Mutating an antibody Fv against a bacterial Gfo/Idh/MocA family protein

The target is a bacterial Gfo/Idh/MocA family protein: MEKIKVGIIGTGFIGPTHIEAIRRLGFVEVYALAGSSQDLAEEKAAKLGIQNAYGDYREMLKNKEIQVVHNCTPNHLHFEINRDIILAGKLPLMKD

The starting Fv, numbered sequentially along each chain: VH: EVQLQQSGAELVKPGASVKLSCTASGFLIEDAIMHWVKQRPEQGLEWIGRILLEEGLTKYDPKFQGKATITADTSSNSAYLQLSSLTSEDTAVYYCSRSDDDDAIDYWGQGTLVTVSA VL: DIQMTQSPSSLSASLGGKVTITCKASQDVSYKFAWYQHKPGKGPRLLIHYGSYSQPGIPSRFSGSGSGRDYSFSISNLEPEDIATYYCLQGWRGNTFGGGTKLEIK

In silico complex, binder last:
């Protein structure tokens, strides 16, 4: 049985505790991480055990394996990014 | 309000080391990325490196590998830049700055002048 | 390592005029690109980030555009307060400043 693959946008509000909470859902794989730069996304993904790192969330949204996207970016980016998630045919989830 | 207060000017001799400090107010440095930037007299800005405290991750521009060491201390809410084996090429103003790890460098300190003189 | 080529290195322009500064990165930096104003005795000021997004409180006469490797920055309706050195910065892998453009108004 395949788990739901989740992509995360934003590296500034994401830590091990948040990732662990998502993983405890049991039916979810934290599949990808997108951040503000490629090197930081790669470094954080490695630390968090996430396989795929993107320095541009738009490239992450092209990945058809990703069904759900957790938008963890600053508030001033929420509308634009959530719009792009929906247009890519994916379900946006917001960090409060 | 976000502020970065840098330590005072330094006059040091060639071959010595110096450690500059940058104390943040209005945010916790463990929630941000702290950067250091160099500007020699009549020259442009050069990025030295950054530290992400949450993950203990440092990165340096290759030109500063071995010259600069960036550290931070959450108890004092401060970042530090140590420069070793000082030469006249290290005479410059040094800025600390911050970014969120999802956003651009948005706040800067006023700068610290380091003068290397025999 | 990503190199940045900023052009021109200096500009002289008239009040009320328009200037354009360009930066070319040695590789695609995917809008991880910002523009800064720097005046002596002060820390740099962020004007434009993510290629074209203005910081809050920045006058609309400052604008940025571009993508990939090629980015432009313009100041229209030049004012005396715009006398400064301007820098581009890529943030895709590490950070690299352009060489700067010194703006004078005659």

All structures and changes in binding here are computed, not measured.

Step 1 puts aspartate in place of VL Tyr50 and leucine in place of VL Arg93. For this variant, we'd expect weaker binding than the starting design's. The tyrosine lies against target Arg58 and hydrogen-bonds to it, whereas aspartate finds no lasting partner despite its complementary charge. Leucine touches target Gln38 and Asp39 but cannot replace the arginine's salt bridge to Glu42. VH Lys59 also loses its bridge to target Asp39. The starting Fv remains the working design.

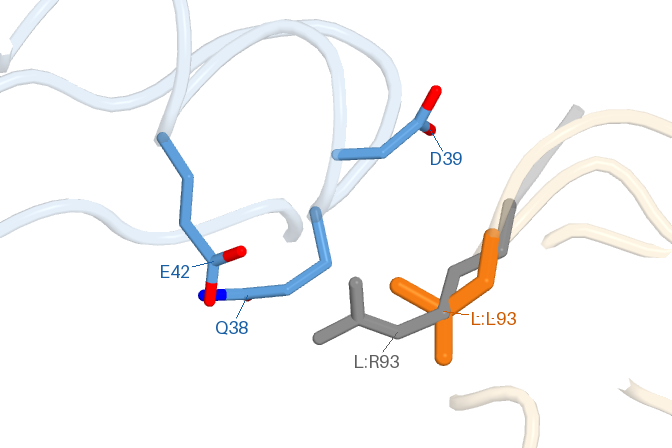
Leucine in place of VL Arg93, with the old side chain gray, the new one orange and target Gln38, Asp39 and Glu42 blue. These views use one predicted model apiece and draw its polar contacts as dashes; a bond that most other predictions lack is treated as absent in the text.

Step 2 has phenylalanine in place of VH Asp102 and arginine in place of VL Tyr53; predicted binding is enhanced. The aspartate only grazes target Gly35 and Ser36, while the ring settles against Ile9, Tyr57, Thr73 and Ile81, a largely nonpolar patch. The arginine pairs with target Glu80, though near the like charge of Arg58. Burying the ring, the new salt bridge or both could be responsible. Both mutations enter the working design.

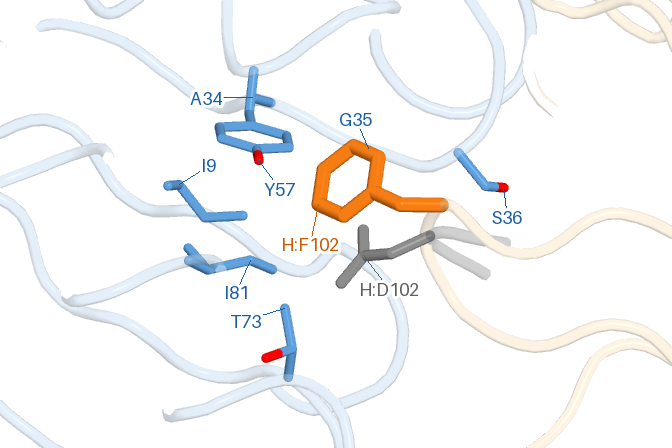
Phenylalanine in place of VH Asp102 near target Ile9, Tyr57, Thr73 and Ile81, with the old binder overlaid on the new pose.

Step 3 puts aspartate in place of VH Glu55, phenylalanine in place of VH Asp101, glycine in place of VH Asp103 and serine in place of VL Gly91. The binder's modelled hold on the target is stronger. VH 101 trades hydrogen bonds with target Thr11 and Gly12 for packing against Ile9, Tyr57, Thr73, Leu77 and Ile81, taking over part of the patch from VH Phe102. Fuller nonpolar coverage plausibly helps. VH Asp55 keeps the salt bridge to target Lys44 but not Lys47, and the new glycine and serine only brush the surface. All four are kept.

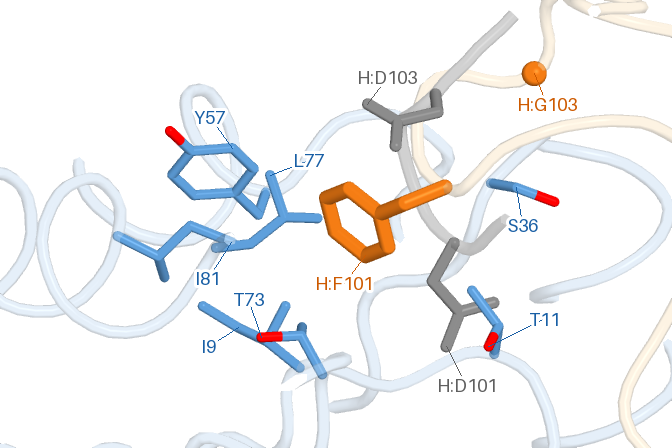
Phenylalanine in place of VH Asp101 and glycine in place of VH Asp103, with target Ile9, Thr11, Ser36, Tyr57 and Leu77.

Step 4 tries arginine in place of VH Leu52, aspartate in place of VH Glu54 and threonine in place of VL Ser91. From what the model says, this likely has little effect on binding. The arginine stays against target Leu40, hydrogen-bonds to its backbone and pairs with Glu43. VH Asp54 gains a bridge to target Lys44 while VH Asp55 loses its own, so gains and losses may cancel. The threonine makes scant contact. The working design stands.

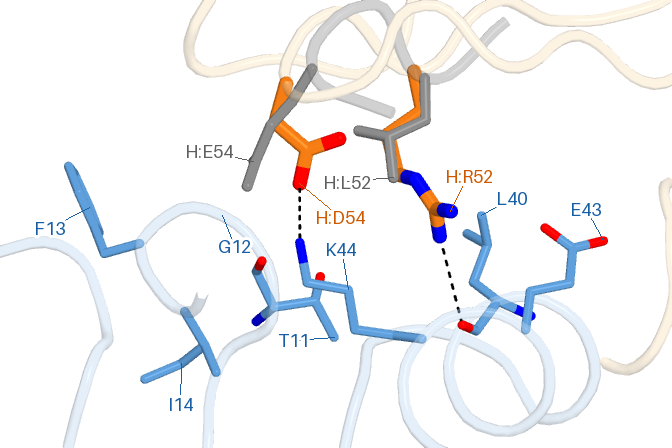
Arginine in place of VH Leu52 and aspartate in place of VH Glu54, near target Gly12, Leu40, Glu43 and Lys44.

Step 5 puts histidine in place of VH Ala32, asparagine in place of VH Asp100 and leucine in place of VL Phe33. Predicted affinity is improved. The contacts do not explain why: VH 100 just skims target Ser36 before and after, and the other two positions have no persistent contact. An effect on loop shape is possible. All three are carried forward.

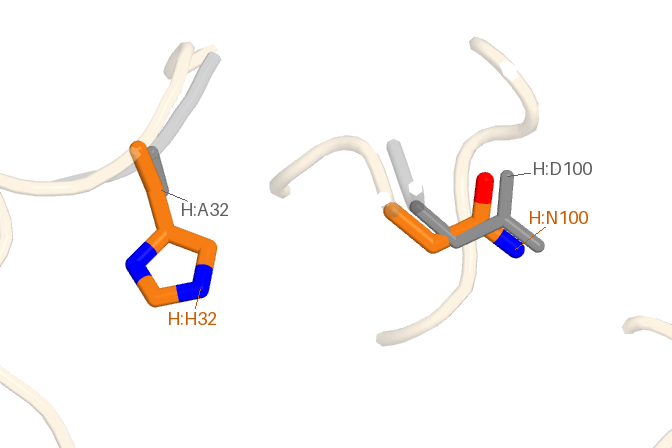
Asparagine in place of VH Asp100 and histidine in place of VH Ala32, with no target residue close enough to draw.

Step 6 brings arginine in place of VH Leu53, phenylalanine in place of VH Glu54, alanine in place of VH Ser99 and valine in place of VL Asn95. In the prediction, this appears to improve binding. VH 54 exchanges a salt bridge with target Lys44 for packing against Ile14 and Gly15. A glycine-rich loop leaves its backbone accessible, which may suit a flat ring. The other three make no steady contact but could contribute indirectly. All four join the working design.

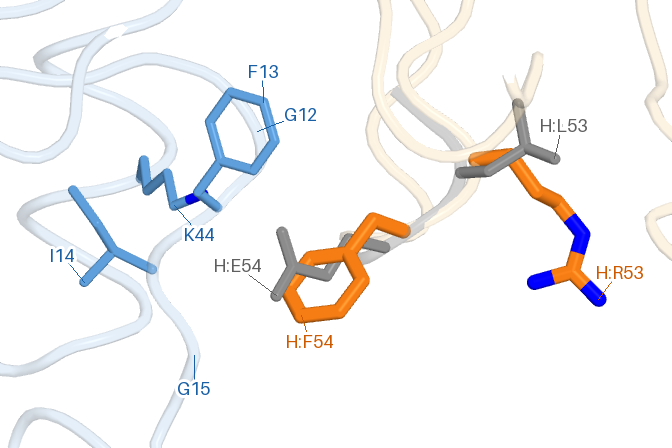
Phenylalanine in place of VH Glu54 and arginine in place of VH Leu53, with target Ile14, Gly15 and Lys44.

Step 7 tries histidine in place of VL Ser30 and glutamine in place of VL Lys32. We'd expect binding to be weaker than the working design's. Histidine gains a hydrogen bond to target Glu59. However, the lysine bonds to the backbone of target Ser36 and Gly55 and rests on Asp56, and glutamine retains only the Gly55 bond. VH Arg50 also loses its bridge to target Asp39. These losses seem to outweigh the gain, and neither mutation is kept.

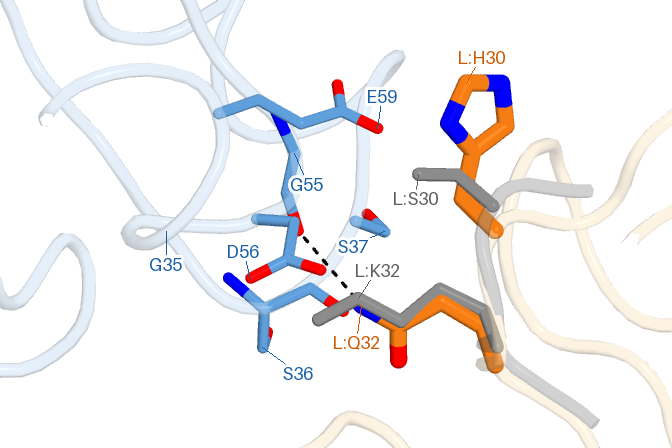
Glutamine in place of VL Lys32 and histidine in place of VL Ser30, with target Ser36, Gly55, Asp56 and Glu59.

Step 8 has leucine in place of VH Asp31, tryptophan in place of VH Phe102, glycine in place of VL Ser30 and histidine in place of VL Arg93; computed binding is roughly preserved. Leucine lies against target Phe13 as the aspartate does, and glycine remains peripheral. Tryptophan reaches target Tyr57 as well as Leu77, and VL Trp92 gains a backbone hydrogen bond to target Asp39. These may offset the loss of the arginine's contacts with target Gln38 and Glu42. The working design is unchanged.

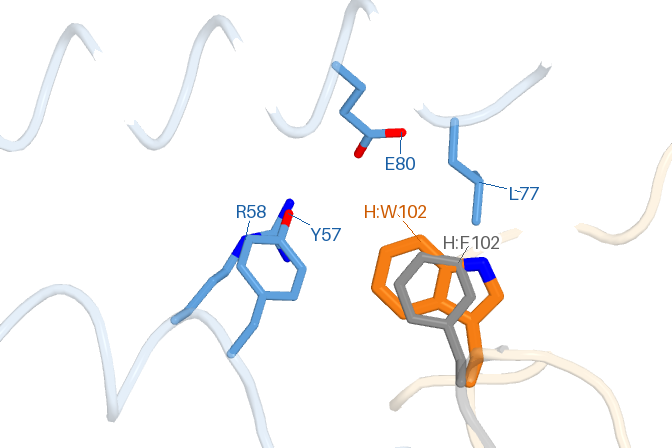
Tryptophan in place of VH Phe102, beside target Tyr57, Arg58, Leu77 and Glu80.

Step 9 puts glycine in place of VH Arg50 and methionine in place of VH Asn100. In this variant, the binder's predicted hold is weaker. The arginine bridges target Asp39 and Glu43, a helical turn apart, and neither new residue engages the target. VH Lys59 picks up target Glu43, apparently too little compensation, while VL Tyr50 loses its hydrogen bond to target Arg58. Both mutations are dropped.

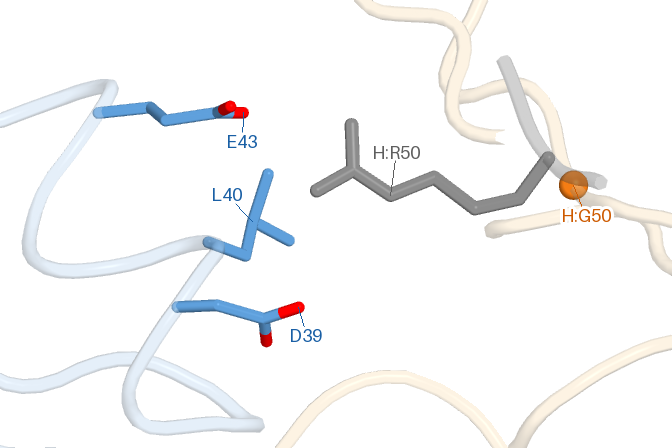
Glycine in place of VH Arg50, with target Asp39, Leu40 and Glu43.

Step 10 tries four VH mutations: aspartate in place of Phe54, alanine in place of Leu57, leucine in place of Phe102 and aspartate in place of Gly103. From what the model says, they likely diminish binding greatly. VH 54 leaves target Ile14 and Gly15 for Gly12 and a bridge to Lys44. Alanine gives up the packing of VH Leu57 along target Leu40, Glu43 and Lys44, and neighbouring binder residues lose contacts on that helix too. VH Leu102 still meets the nonpolar patch, while VH Asp103 adds a charge with no target partner. Blame cannot be apportioned, and none is kept.

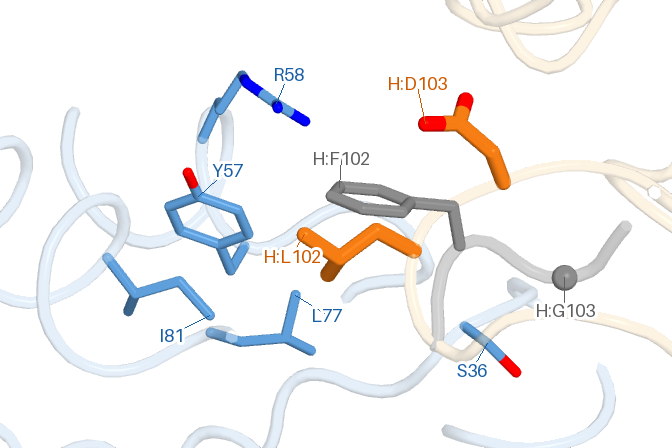
Leucine in place of VH Phe102 and aspartate in place of VH Gly103, with target Ser36, Tyr57, Leu77 and Ile81.

Step 11 puts proline in place of VH Ile33, aspartate in place of VH Arg50 and phenylalanine in place of VH Leu57. Modelled affinity is compromised. Both VH 33 and VH 57 let go of target Leu40, although the new ring lies along Glu43, Lys44 and Lys47. The charge reversal removes the bridges to target Asp39 and Glu43 and may repel those acids. The working design stays.

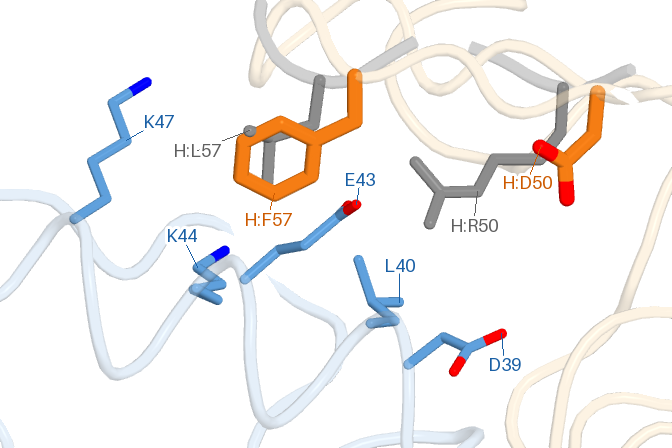
Phenylalanine in place of VH Leu57 and aspartate in place of VH Arg50, near target Asp39, Leu40, Glu43, Lys44 and Lys47.

Step 12 brings tryptophan in place of VH Asp55, histidine in place of VH Asn100, asparagine in place of VL Lys32 and lysine in place of VL Arg53. The set appears to impair predicted binding. Tryptophan adds contacts with target Thr11 and Leu48 but forfeits the Lys44 bridge. Asparagine holds the backbone of target Ser36 but misses Gly55 and Asp56, while the new lysine preserves the Glu80 bridge. Histidine makes no stable contact, and VH Phe101 shifts off target Tyr57 and Ile81. Any of these losses could matter, and the set is discarded.

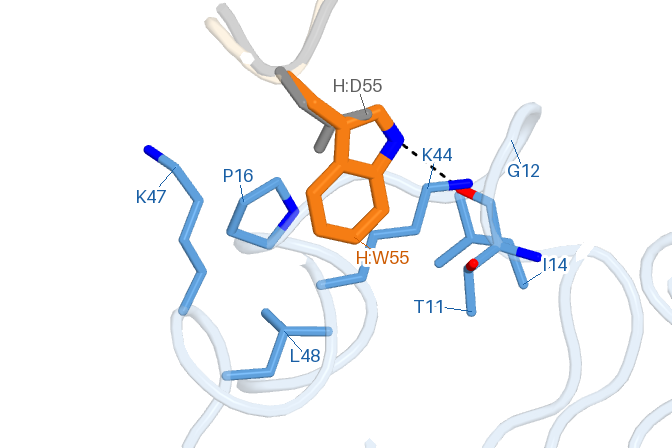
Tryptophan in place of VH Asp55, with target Thr11, Lys44, Lys47 and Leu48.

Step 13 tries glutamine in place of VH Gly103 and tyrosine in place of VL Gly94. Here we'd expect far weaker binding than the working design's. Direct contacts explain little: glutamine just grazes target His76, and tyrosine keeps the backbone hydrogen bond to Asp39. Elsewhere, VH Leu57 leaves target Leu40, and VH Lys59 switches its bridge from target Asp39 to Glu43. Either glycine may permit a fit that larger residues disturb. Both glycines stay.

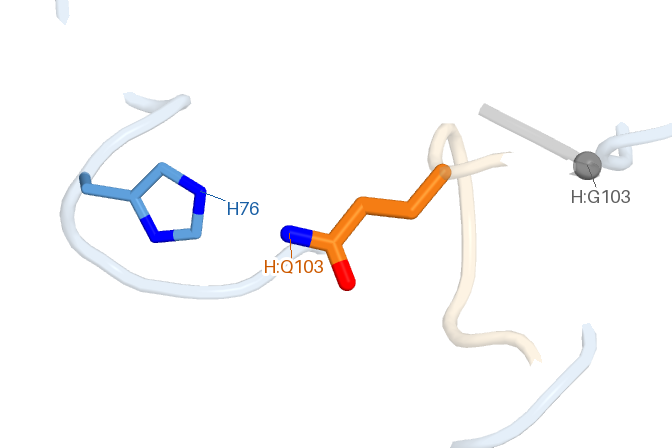
Glutamine in place of VH Gly103 near target His76, with the old binder overlaid on the new pose.

Step 14 has tyrosine in place of VH Phe101, leucine in place of VH Phe102 and glutamate in place of VH Gly103; predicted binding is sharply diminished. The tyrosine leaves target Ile9, Tyr57, Leu77 and Ile81 and hydrogen-bonds to the Gly12 backbone, perhaps because its hydroxyl suits the nonpolar patch poorly. Leucine meets target Ile9 and Gly35 instead of Leu77, and glutamate only skims the surface. None is carried forward.

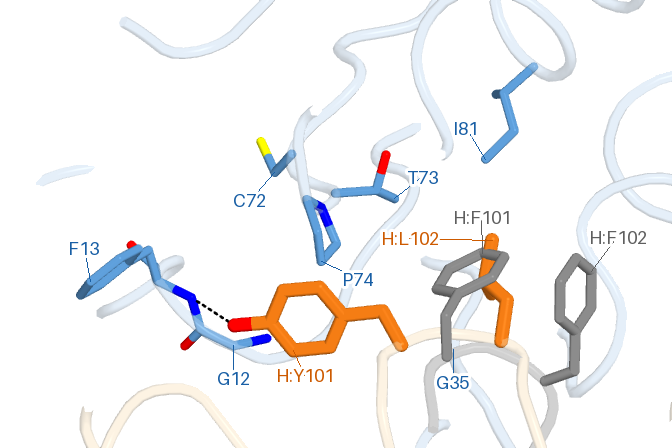
Tyrosine in place of VH Phe101 and leucine in place of VH Phe102, with target Gly12, Gly35, Thr73, Pro74 and Ile81.

Step 15 puts lysine in place of VH Asn100 and asparagine in place of VL Tyr31. The binder's computed hold is much weaker. The old residues touch the target only lightly and the new ones have no steady contact, so the cause is probably indirect. The phenylalanines at VH 101 and 102 pick up additional neighbours while VH Leu57 comes away from target Leu40, Glu43 and Lys44, suggesting an altered fit. Neither mutation is kept.

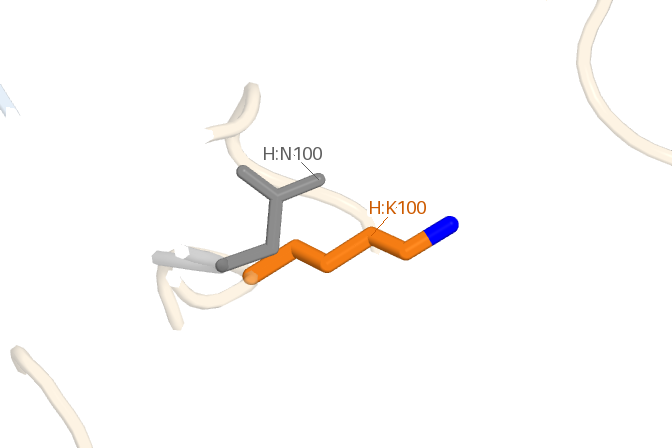
Lysine in place of VH Asn100, with no target residue near enough to show.

Step 16 tries histidine in place of VH Phe54, leucine in place of VL Tyr31, threonine in place of VL Ser91 and histidine in place of VL Arg93. According to the model, this likely weakens binding by a wide margin. VH His54 loses target Ile14 and hardly reaches Gly15. VL His93 keeps target Asp39 but loses Gln38 and the Glu42 bridge, and VL Tyr50 no longer hydrogen-bonds to target Arg58. VL Thr91 and His93 each occur in earlier neutral variants, which points tentatively to VH 54 or VL 31, where a light touch on target Asp56 disappears. The set is dropped.

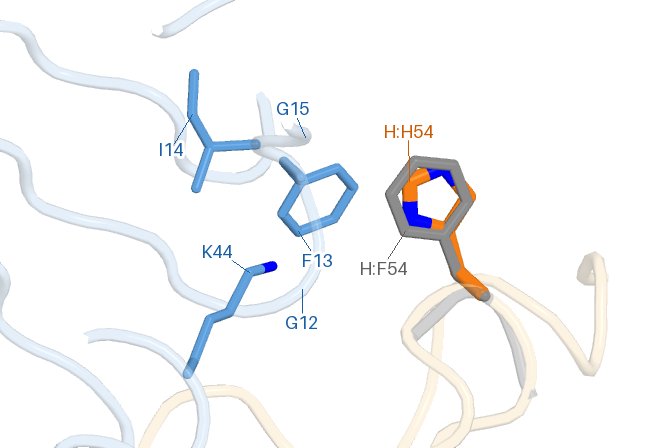
Histidine in place of VH Phe54, with target Gly12, Phe13, Ile14, Gly15 and Lys44.

The best design overall is the working design from step 6, combining the mutations of steps 2, 3, 5 and 6. It is predicted to bind far better than the starting Fv, with a confidently modelled interface.

Its sequence: VH: EVQLQQSGAELVKPGASVKLSCTASGFLIEDHIMHWVKQRPEQGLEWIGRILRFDGLTKYDPKFQGKATITADTSSNSAYLQLSSLTSEDTAVYYCSRANFFGAIDYWGQGTLVTVSA VL: DIQMTQSPSSLSASLGGKVTITCKASQDVSYKLAWYQHKPGKGPRLLIHYGSRSQPGIPSRFSGSGSGRDYSFSISNLEPEDIATYYCLQSWRGVTFGGGTKLEIK

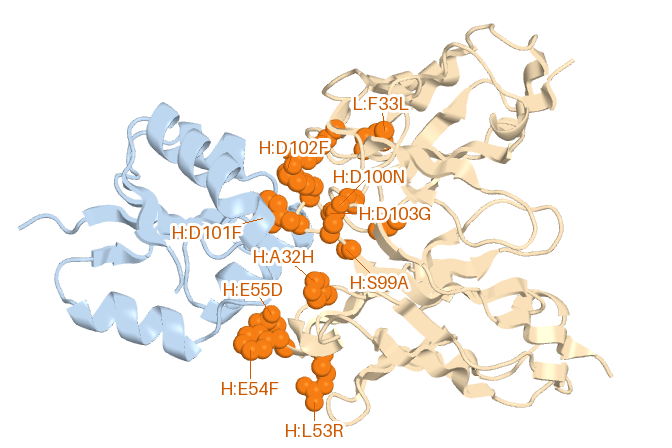
The whole final complex, with the target pale blue, the binder pale orange and side chains that differ from the start as orange spheres.

The predictions favor nonpolar packing supported by matched charges, although no step isolates a single mutation. Phenylalanine at VH 101 covers target Ile9, Tyr57, Thr73, Leu77 and Ile81, helped by another aromatic residue at VH 102, where tryptophan also seems tolerated. Phenylalanine at VH 54 lies on target Ile14 and Gly15. Along the target helix, the favored arrangement has aliphatic residues at VH 33, 52 and 57 around target Leu40, VH Arg50 and Lys59 facing its acidic neighbours, and VH Asp55 paired with target Lys44.

On the light chain, the favored contacts are VL Lys32 with the backbone of target Ser36 and Gly55, VL Tyr50 with target Asp56 and Arg58, and a positive charge at VL 53 with target Glu80. VL Trp92, Arg93 and Gly94 hold target Gln38, Asp39 and Glu42, though that arginine looks replaceable in some settings.

The predictions argue against removing VH Arg50, shortening VL Lys32 or uncovering target Leu40 and the nonpolar patch. They also favor keeping VH Gly103, VH Asn100 and VL Tyr31: these scarcely meet the target, yet every variant that replaces one of them is expected to bind more weakly.